# Substitutions in a nanobody directed at the quinol monooxygenase YgiN

The target was the quinol monooxygenase YgiN from Stackebrandtia, possibly a single domain of it. The site spanned helices, strands and connecting loops, and the binder was a 125-residue nanobody. All structures and all judgments about binding were computed rather than measured.

Target sequence: MIIVHAEVRLLPEHRDAGLRLLRELAERTRSGDRGCLEYRYHVDVDDPLRLVCVEVWTDEAALREHLAAPHMNDPRSRFSEYTDGSEQVRVYRAEPVRPEAITG

Starting nanobody: QVQLVESGGGLVQAGGSLRLSCAASGRTLSNYTVGWFRQAPGKEREFVAAILWSINFPYYADSVKGRFTISRDNAKNTVYLQMNSLKPEDTAVYYCAADRDFLNISTEPENYKYWGQGTQVTVSS

In silico complex, binder last:
């Protein structure tokens, strides 16, 4: 299982357009990308321009297919104009565990 | 602005190897996708390979998988394309391209904003 945290910060003048593009990206990813278990943008409670996408993928191959998926080619050409350049991506190999397995 | 300069092209016999370099200046590439396209005479530019810089994720066209390796050097702000087992059909002008995209790799040349001048690779039979 692969977990991805993709952090972005939108420019204030582009917030609405940026959110629209990210929503469209997330909807296409959830509906069309094999092995996508979760793909959801969250807004920082202290900074309404800052978002993190929490992604869960079945395996590395699914993430590799997503990162090069053709549906990303057209809408993506303009997204970088909507951000302040502070983007960060973190990727983790992970296993789900039950909470009681940790507290013991 | 990003400026890209390719080097390392040349003439090589089939089965040989070359390493192309793409040095970037103007900005660090930490939030960029950087890739290689090629154009043979009379053909359109085609995708070869790209790397999503932030997570060091490479992606390859099917025609070059297993023969070509893309890599990056953060300190030199440079992308490399190691081309092994070269074939005459690999003959083309190779272009380095970059676009600020940290979410995915595009295989479409229209999605890349910055382009180098190109370097010729010729593979003789």
């Amino acid at each position: 299982m692969i977990i991805v945290h993709a952090e972005v910060r939108l420019l204030p003048e582009h917030r609405d357009a940026g959110l629209r593009l990210l929503r469209e990206l997330a909807e296409r990813t959830r509906s069309g990308d094999r092995g996508c278990l979760e793909y959801r943008y969250h807004v920082d409670v202290d900074d309404p321009l800052r978002l993190v996408c929490v992604e869960v993928w079945t395996d590395e191959a699914a993430l590799r297919e997503h990162l090069a998926a053709p549906h990303m080619n057209d809408p993506r050409s303009r997204f970088s104009e909507y951000t302040d350049g502070s983007e960060q991506v973190r990727v983790y190999r992970a296993e789900p565990v039950r909470p009681e397995a940790i507290t013991g | 602005q990003v400026q890209l300069v390719e080097s390392g092209g040349g003439l090589v016999q089939a089965g040989g190897s070359l390493r192309l370099s793409c040095a970037a200046s103007g900005r660090t590439l930490s939030n960029y996708t950087v890739g290689w396209f090629r154009q043979a005479p009379g053909k359109e530019r085609e995708f070869v390979a790209a790397i999503l810089w932030s997570i060091n994720f490479p992606y390859y066209a099917d025609s070059v998988k297993g023969r070509f390796t893309i890599s990056r050097d953060n300190a030199k702000n440079t992308v490399y394309l190691q081309m092994n087992s070269l074939k005459p059909e690999d003959t083309a002008v190779y272009y380095c391209a970059a676009d600020r995209d940290f979410l995915n790799i595009s295989t479409e040349p229209e999605n890349y904003k910055y382009w180098g001048q190109g370097t010729q690779v010729t593979v003789s039979s």

Numbering is sequential along each chain, not by an antibody scheme. Every substitution was in the nanobody, and each design was built on and compared with the current lead, initially the starting sequence.

## Arg100Tyr

Arg100, in CDR3, hydrogen-bonded to the target's Ser80 and Thr83 and lay against Ser80. The Arg100Tyr change was predicted to hurt binding. No reliable complex emerged, possibly because tyrosine could not reproduce arginine's hydrogen bonds in this setting.

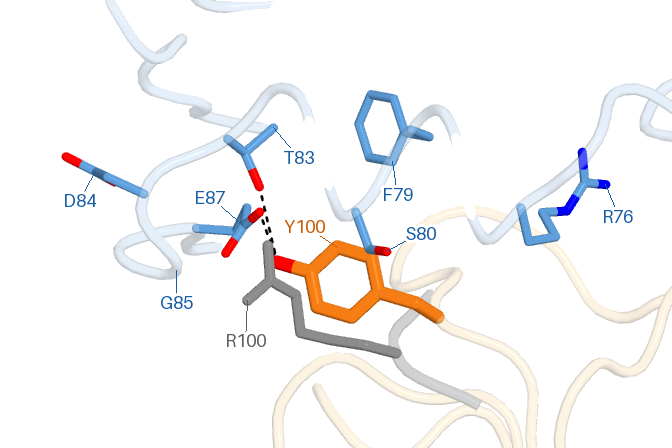
Arg100Tyr near target Ser80, Thr83 and Glu87, with the old side chain gray, the new one orange and target residues blue. Only one of the repeated predictions is pictured each time, with dashes for its possible hydrogen bonds; the description keeps to bonds found in a majority of the models.

## Ser54Phe + Arg100Thr + Glu108Gly

Besides replacing Arg100, this design altered Ser54 in CDR2, which grazed the target's Val89, and Glu108 in CDR3, which grazed Asn73. The combination appeared detrimental to predicted binding. Its placement was uncertain, and although losing the arginine's bonds may have contributed, no single substitution could be blamed.

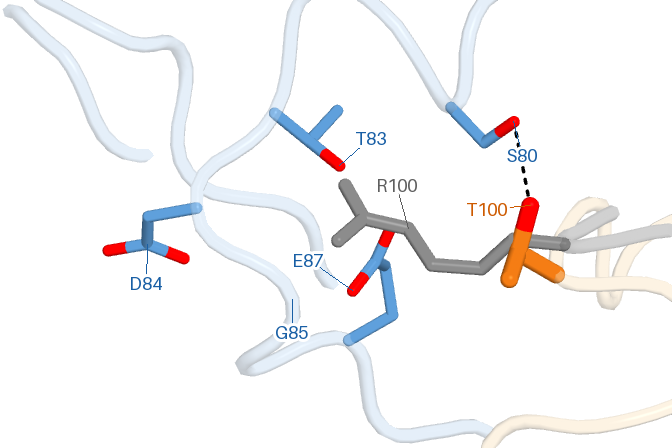
Arg100Thr near target Ser80, Thr83 and Glu87.

## Asn111Thr

Asn111, in CDR3, hydrogen-bonded to the backbone of the target's Asn73. Carrying Asn111Thr, the binder was expected to attach about as firmly. Threonine's backbone bonded to the target's Arg78 instead, perhaps an even exchange, and the starting sequence remained the current lead.

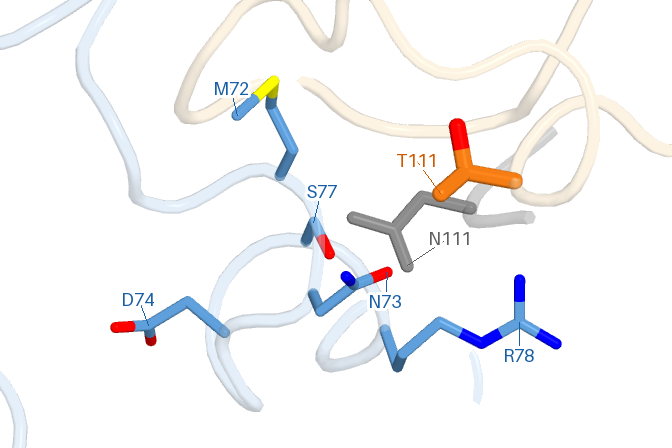
Asn111Thr near target Asn73 and Arg78.

## Glu108Lys

Glu108 had only marginal contact with the target's Asn73. The likely effect of Glu108Lys was that modelled binding became neither stronger nor weaker. Lysine brushed the target's Asp74, and binder Arg100 gained contact with Gly85. Tolerance of a charge reversal suggested a peripheral position, and the substitution was not kept.

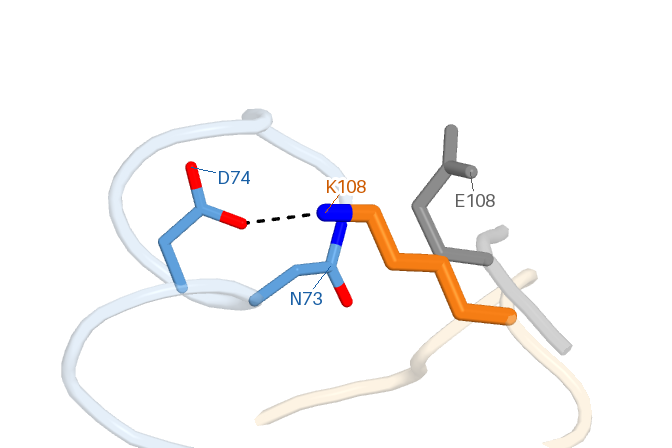
Glu108Lys near target Asn73 and Asp74.

## Phe57Tyr + Asp101Ala + Phe102Trp

Phe57, in CDR2, rested against the target's Arg64 and Leu67. In CDR3, Asp101 touched Arg76, while Phe102 sat among Val8, Phe79, Glu87 and Val89. Together the changes were predicted to hurt binding, and no dependable pose was found. Tryptophan may have crowded the largely hydrophobic patch, but its effect was not isolated.

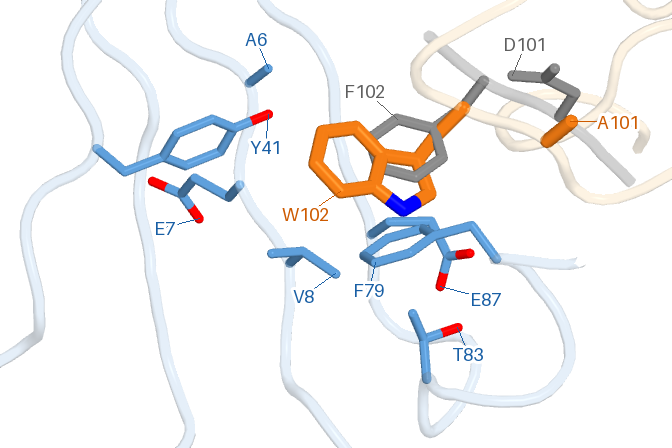
Phe102Trp and Asp101Ala, with target residues including Val8, Phe79 and Glu87.

## Ser54Ala

Ser54 just reached the target's Val89. Ser54Ala appeared inconsequential for predicted binding and was not retained. Alanine made no lasting contact, suggesting that the serine hydroxyl contributed little.

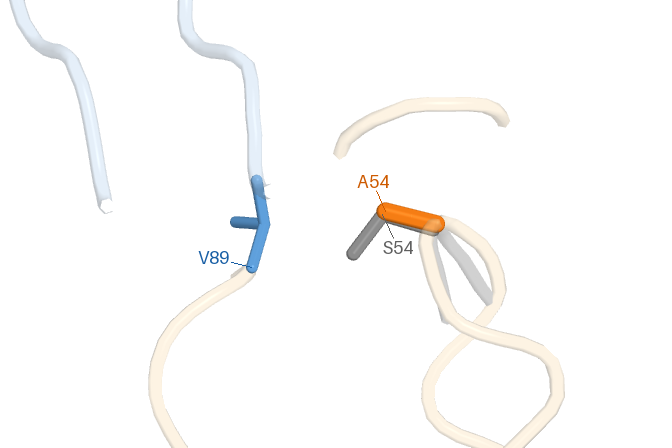
Ser54Ala near target Val89.

## Asp101Asn

Asp101 lay against the target's Arg76. Carrying Asp101Asn, the binder was expected to attach more firmly, and this design became the current lead. Asparagine had no persistent target contact, so the contacts did not explain the gain. A neutral amide may be less costly than a carboxylate to shield from water.

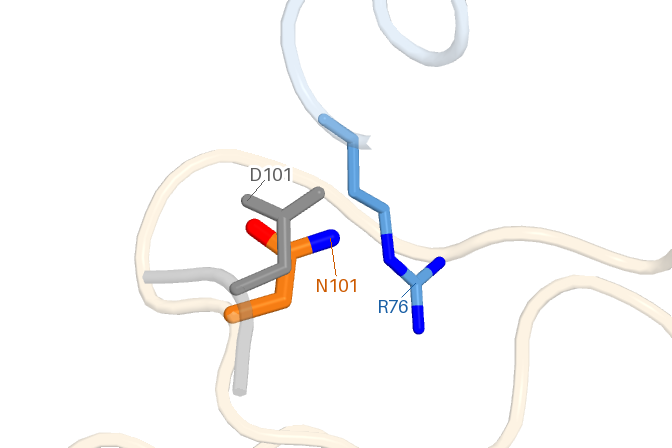
Asp101Asn near target Arg76.

## Asp99Glu

Asp99, in CDR3, had no stable target contact in the current lead. The computed effect of Asp99Glu was that binding stayed about the same. Glutamate preserved the charge and likewise made no stable contact, and it was not adopted.

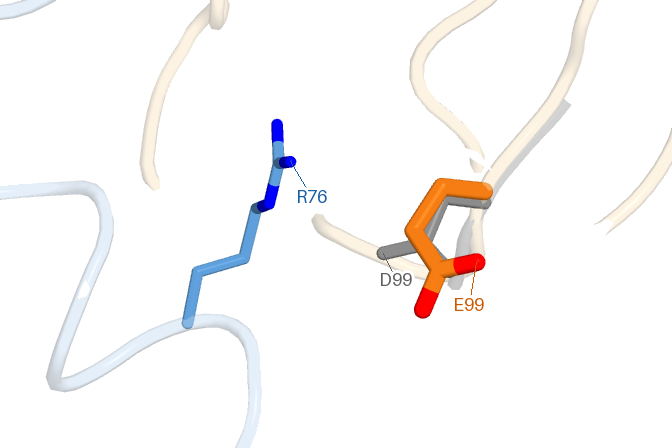
Asp99Glu near target Arg76.

## Phe57Gln + Leu103Met + Ser106Thr

Phe57 contacted the target's Arg64 and Leu67, while in CDR3 Leu103 contacted Phe79 and Ser106 skimmed Asn73. The combined change was predicted to hurt binding. All the new residues kept the same partners. Glutamine may have covered Leu67 less well than an aromatic ring, though the other substitutions could also have been responsible.

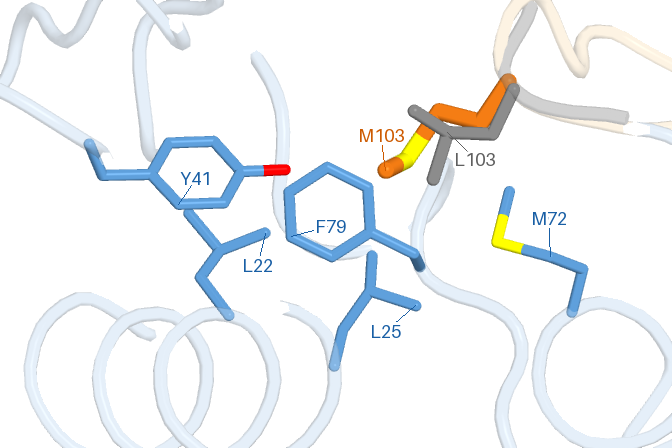
Leu103Met near target Leu25, Met72 and Phe79.

## Tyr112Lys

Tyr112, in CDR3, made no sustained contact with the target. Tyr112Lys appeared detrimental to modelled binding. Lysine made none either, but binder Asn104 lost a hydrogen bond to the target's Asn73. The effect was probably indirect, perhaps because the tyrosine ring supported the shape of CDR3.

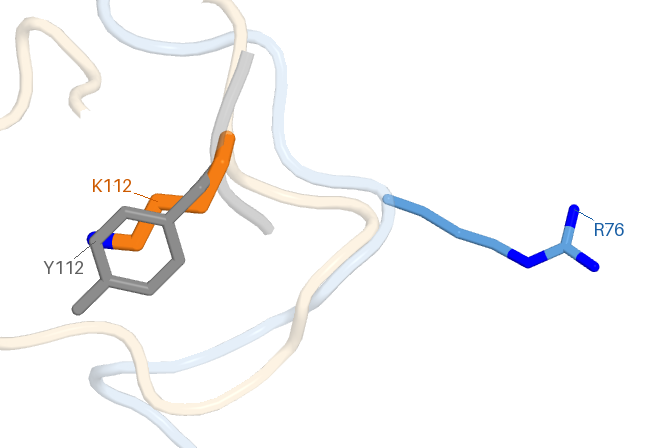
Tyr112Lys near target Arg76.

## Asn104Ala

Asn104, in CDR3, touched the target's Leu67 and Met72 and hydrogen-bonded to Asn73. Carrying Asn104Ala, the binder was predicted to attach more firmly, making this the current lead. Alanine kept the Leu67 and Met72 contacts. Its own bond to Asn73 was gone, but the backbone of binder Ile105 now bonded to that residue and Ser106 settled against it. A small nonpolar side chain probably suited its hydrophobic neighbors and let the loop fit more closely.

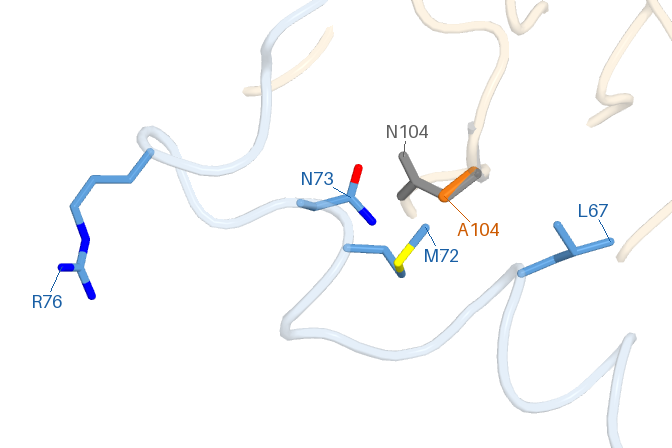
Asn104Ala near target Leu67, Met72 and Asn73.

## Asp99Lys + Arg100Tyr + Ser106Asp

In the current lead, Asp99 formed a salt bridge with the target's Arg78. Arg100 bonded to Ser80 and Thr83 and paired with Glu87, and Ser106 lay against Asn73. The likely effect of the combination was stronger computed binding, and it became the current lead.

Lys99 hydrogen-bonded to Asn73, Tyr100 rested on Ser80 and bonded to Glu87, and Asp106 stayed against Asn73. Binder Asn101 gained a bond to the Met72 backbone, while Leu52, Phe102 and Leu103 lost contact with the target's Leu67, Val8 and Phe79, respectively. The loop seemed to have reseated, and no substitution could take sole credit. Arg100Tyr alone had been unfavorable in the starting sequence, so its value apparently depended on its neighbors.

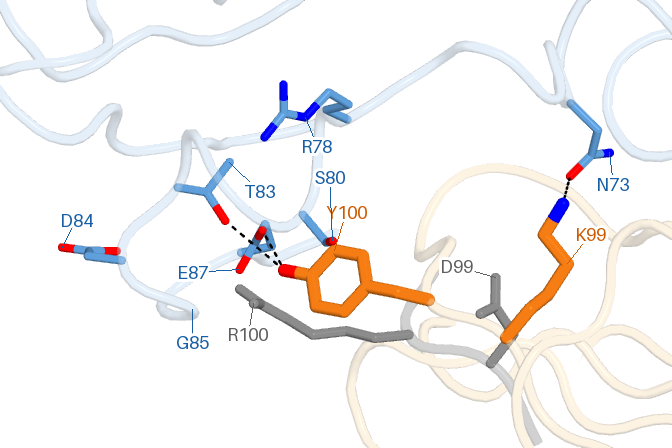
Arg100Tyr and Asp99Lys near target Asn73, Arg78, Ser80 and Glu87.

## Tyr59Val

Tyr59, in CDR2, lay against the target's Ala68. The Tyr59Val change was predicted to hurt binding severely. Valine made no steady contact, and binder Ile105 also left Ala68, although Leu52 and Phe102 regained Leu67 and Val8. The shorter side chain probably could not reach this part of the helix.

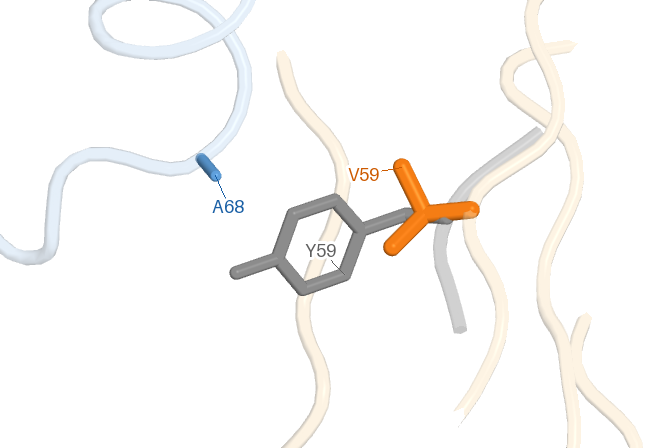
Tyr59Val near target Ala68.

## Asn111Glu

Asn111 now only skimmed the target's Asn73 and Pro75. Asn111Glu appeared strongly detrimental to predicted binding. Glutamate just reached Pro75, and binder Phe102 regained Val8, shifts too modest to explain the loss. Since neutral threonine had been tolerated earlier, a negative charge or a longer side chain may have been unsuitable here.

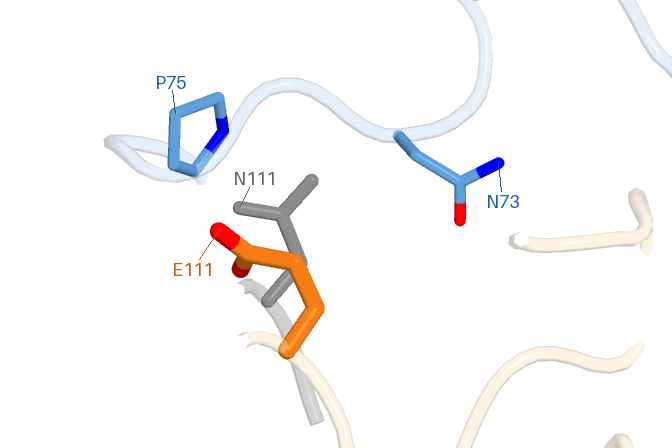
Asn111Glu near target Asn73 and Pro75.

## Lys99Glu

Lys99 hydrogen-bonded to the target's Asn73. Carrying Lys99Glu, the binder was expected to attach far less firmly. Glutamate formed a salt bridge with Arg78, and binder Tyr100, Phe102 and Leu103 gained packing against Glu87, Val8 and Phe79, respectively. However, binder Asn31 and Ser54 lost packing against Glu87 and Val89, and Asn101 lost its bond to Met72.

An acid at position 99 may have drawn the loop toward Arg78 and away from a better arrangement. That would also fit the earlier equivalence of aspartate and glutamate.

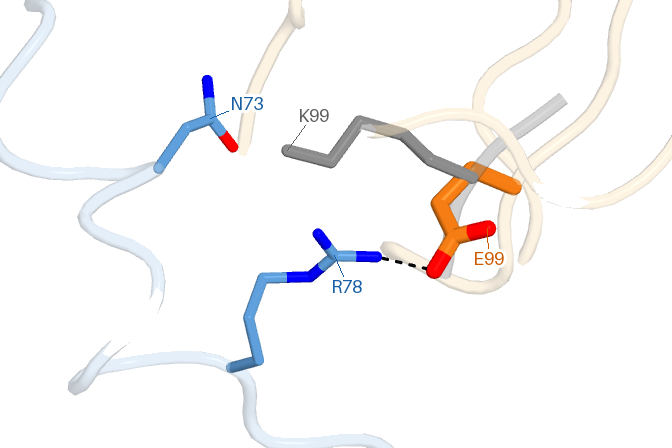
Lys99Glu near target Asn73 and Arg78.

## Phe57Tyr + Ala104Arg + Asn111Asp

Phe57 contacted the target's Arg64 and Leu67, Ala104 contacted Leu67 and Met72, and Asn111 grazed Asn73 and Pro75. The computed effect of the combination was much weaker binding, with no trustworthy pose. A bulky charge at 104 and an acid at 111 were both plausible causes, but they could not be separated from each other or from Phe57Tyr.

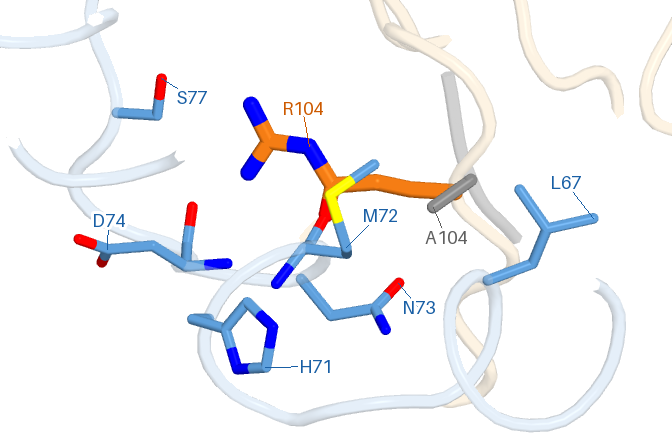
Ala104Arg near target Leu67, Met72 and Asn73.

## The best design and what the target wants

The best design carried Asp99Lys + Arg100Tyr + Asp101Asn + Asn104Ala + Ser106Asp, all in CDR3. It was predicted to bind far better than the starting nanobody, and its interface was modelled with confidence.

Final nanobody: QVQLVESGGGLVQAGGSLRLSCAASGRTLSNYTVGWFRQAPGKEREFVAAILWSINFPYYADSVKGRFTISRDNAKNTVYLQMNSLKPEDTAVYYCAAKYNFLAIDTEPENYKYWGQGTQVTVSS

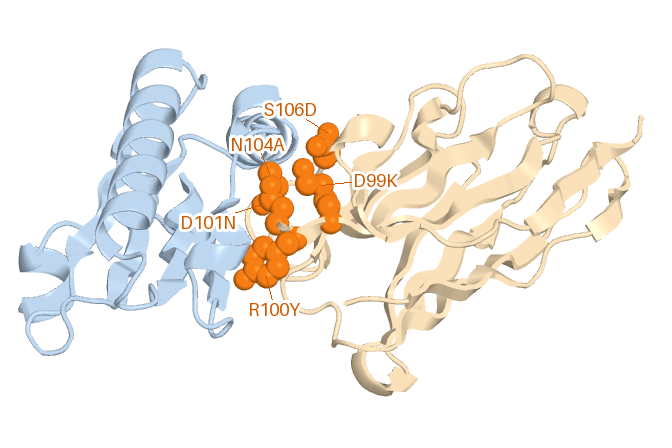
The final complex, with the target pale blue, the binder pale orange and side chains that differ from the start as orange spheres.

The predictions favored nonpolar cover for the target's Leu67, Ala68, Met72 and Val89. Binder Ile55, Phe57, Tyr59 and residues 102 to 105 supplied it, with the clearest evidence for a large side chain such as tyrosine at 59 and a small one such as alanine at 104. The Ile105 backbone also bonded to Leu67.

Around the target's Asn73, the predictions favored hydrogen bonds from lysine at binder position 99, neutral asparagine at 101 and the Ile105 backbone, with Asp106 alongside. The target's Glu87 accepted bonds from Asn31 in CDR1 and from Tyr100, the latter favored only in the remodelled loop.

Binder positions 54 and 108 tolerated the single substitutions tried. The predictions argued against glutamate at 99 or 111, valine at 59 and lysine in place of Tyr112, and they showed that a new salt bridge need not improve the interface as a whole.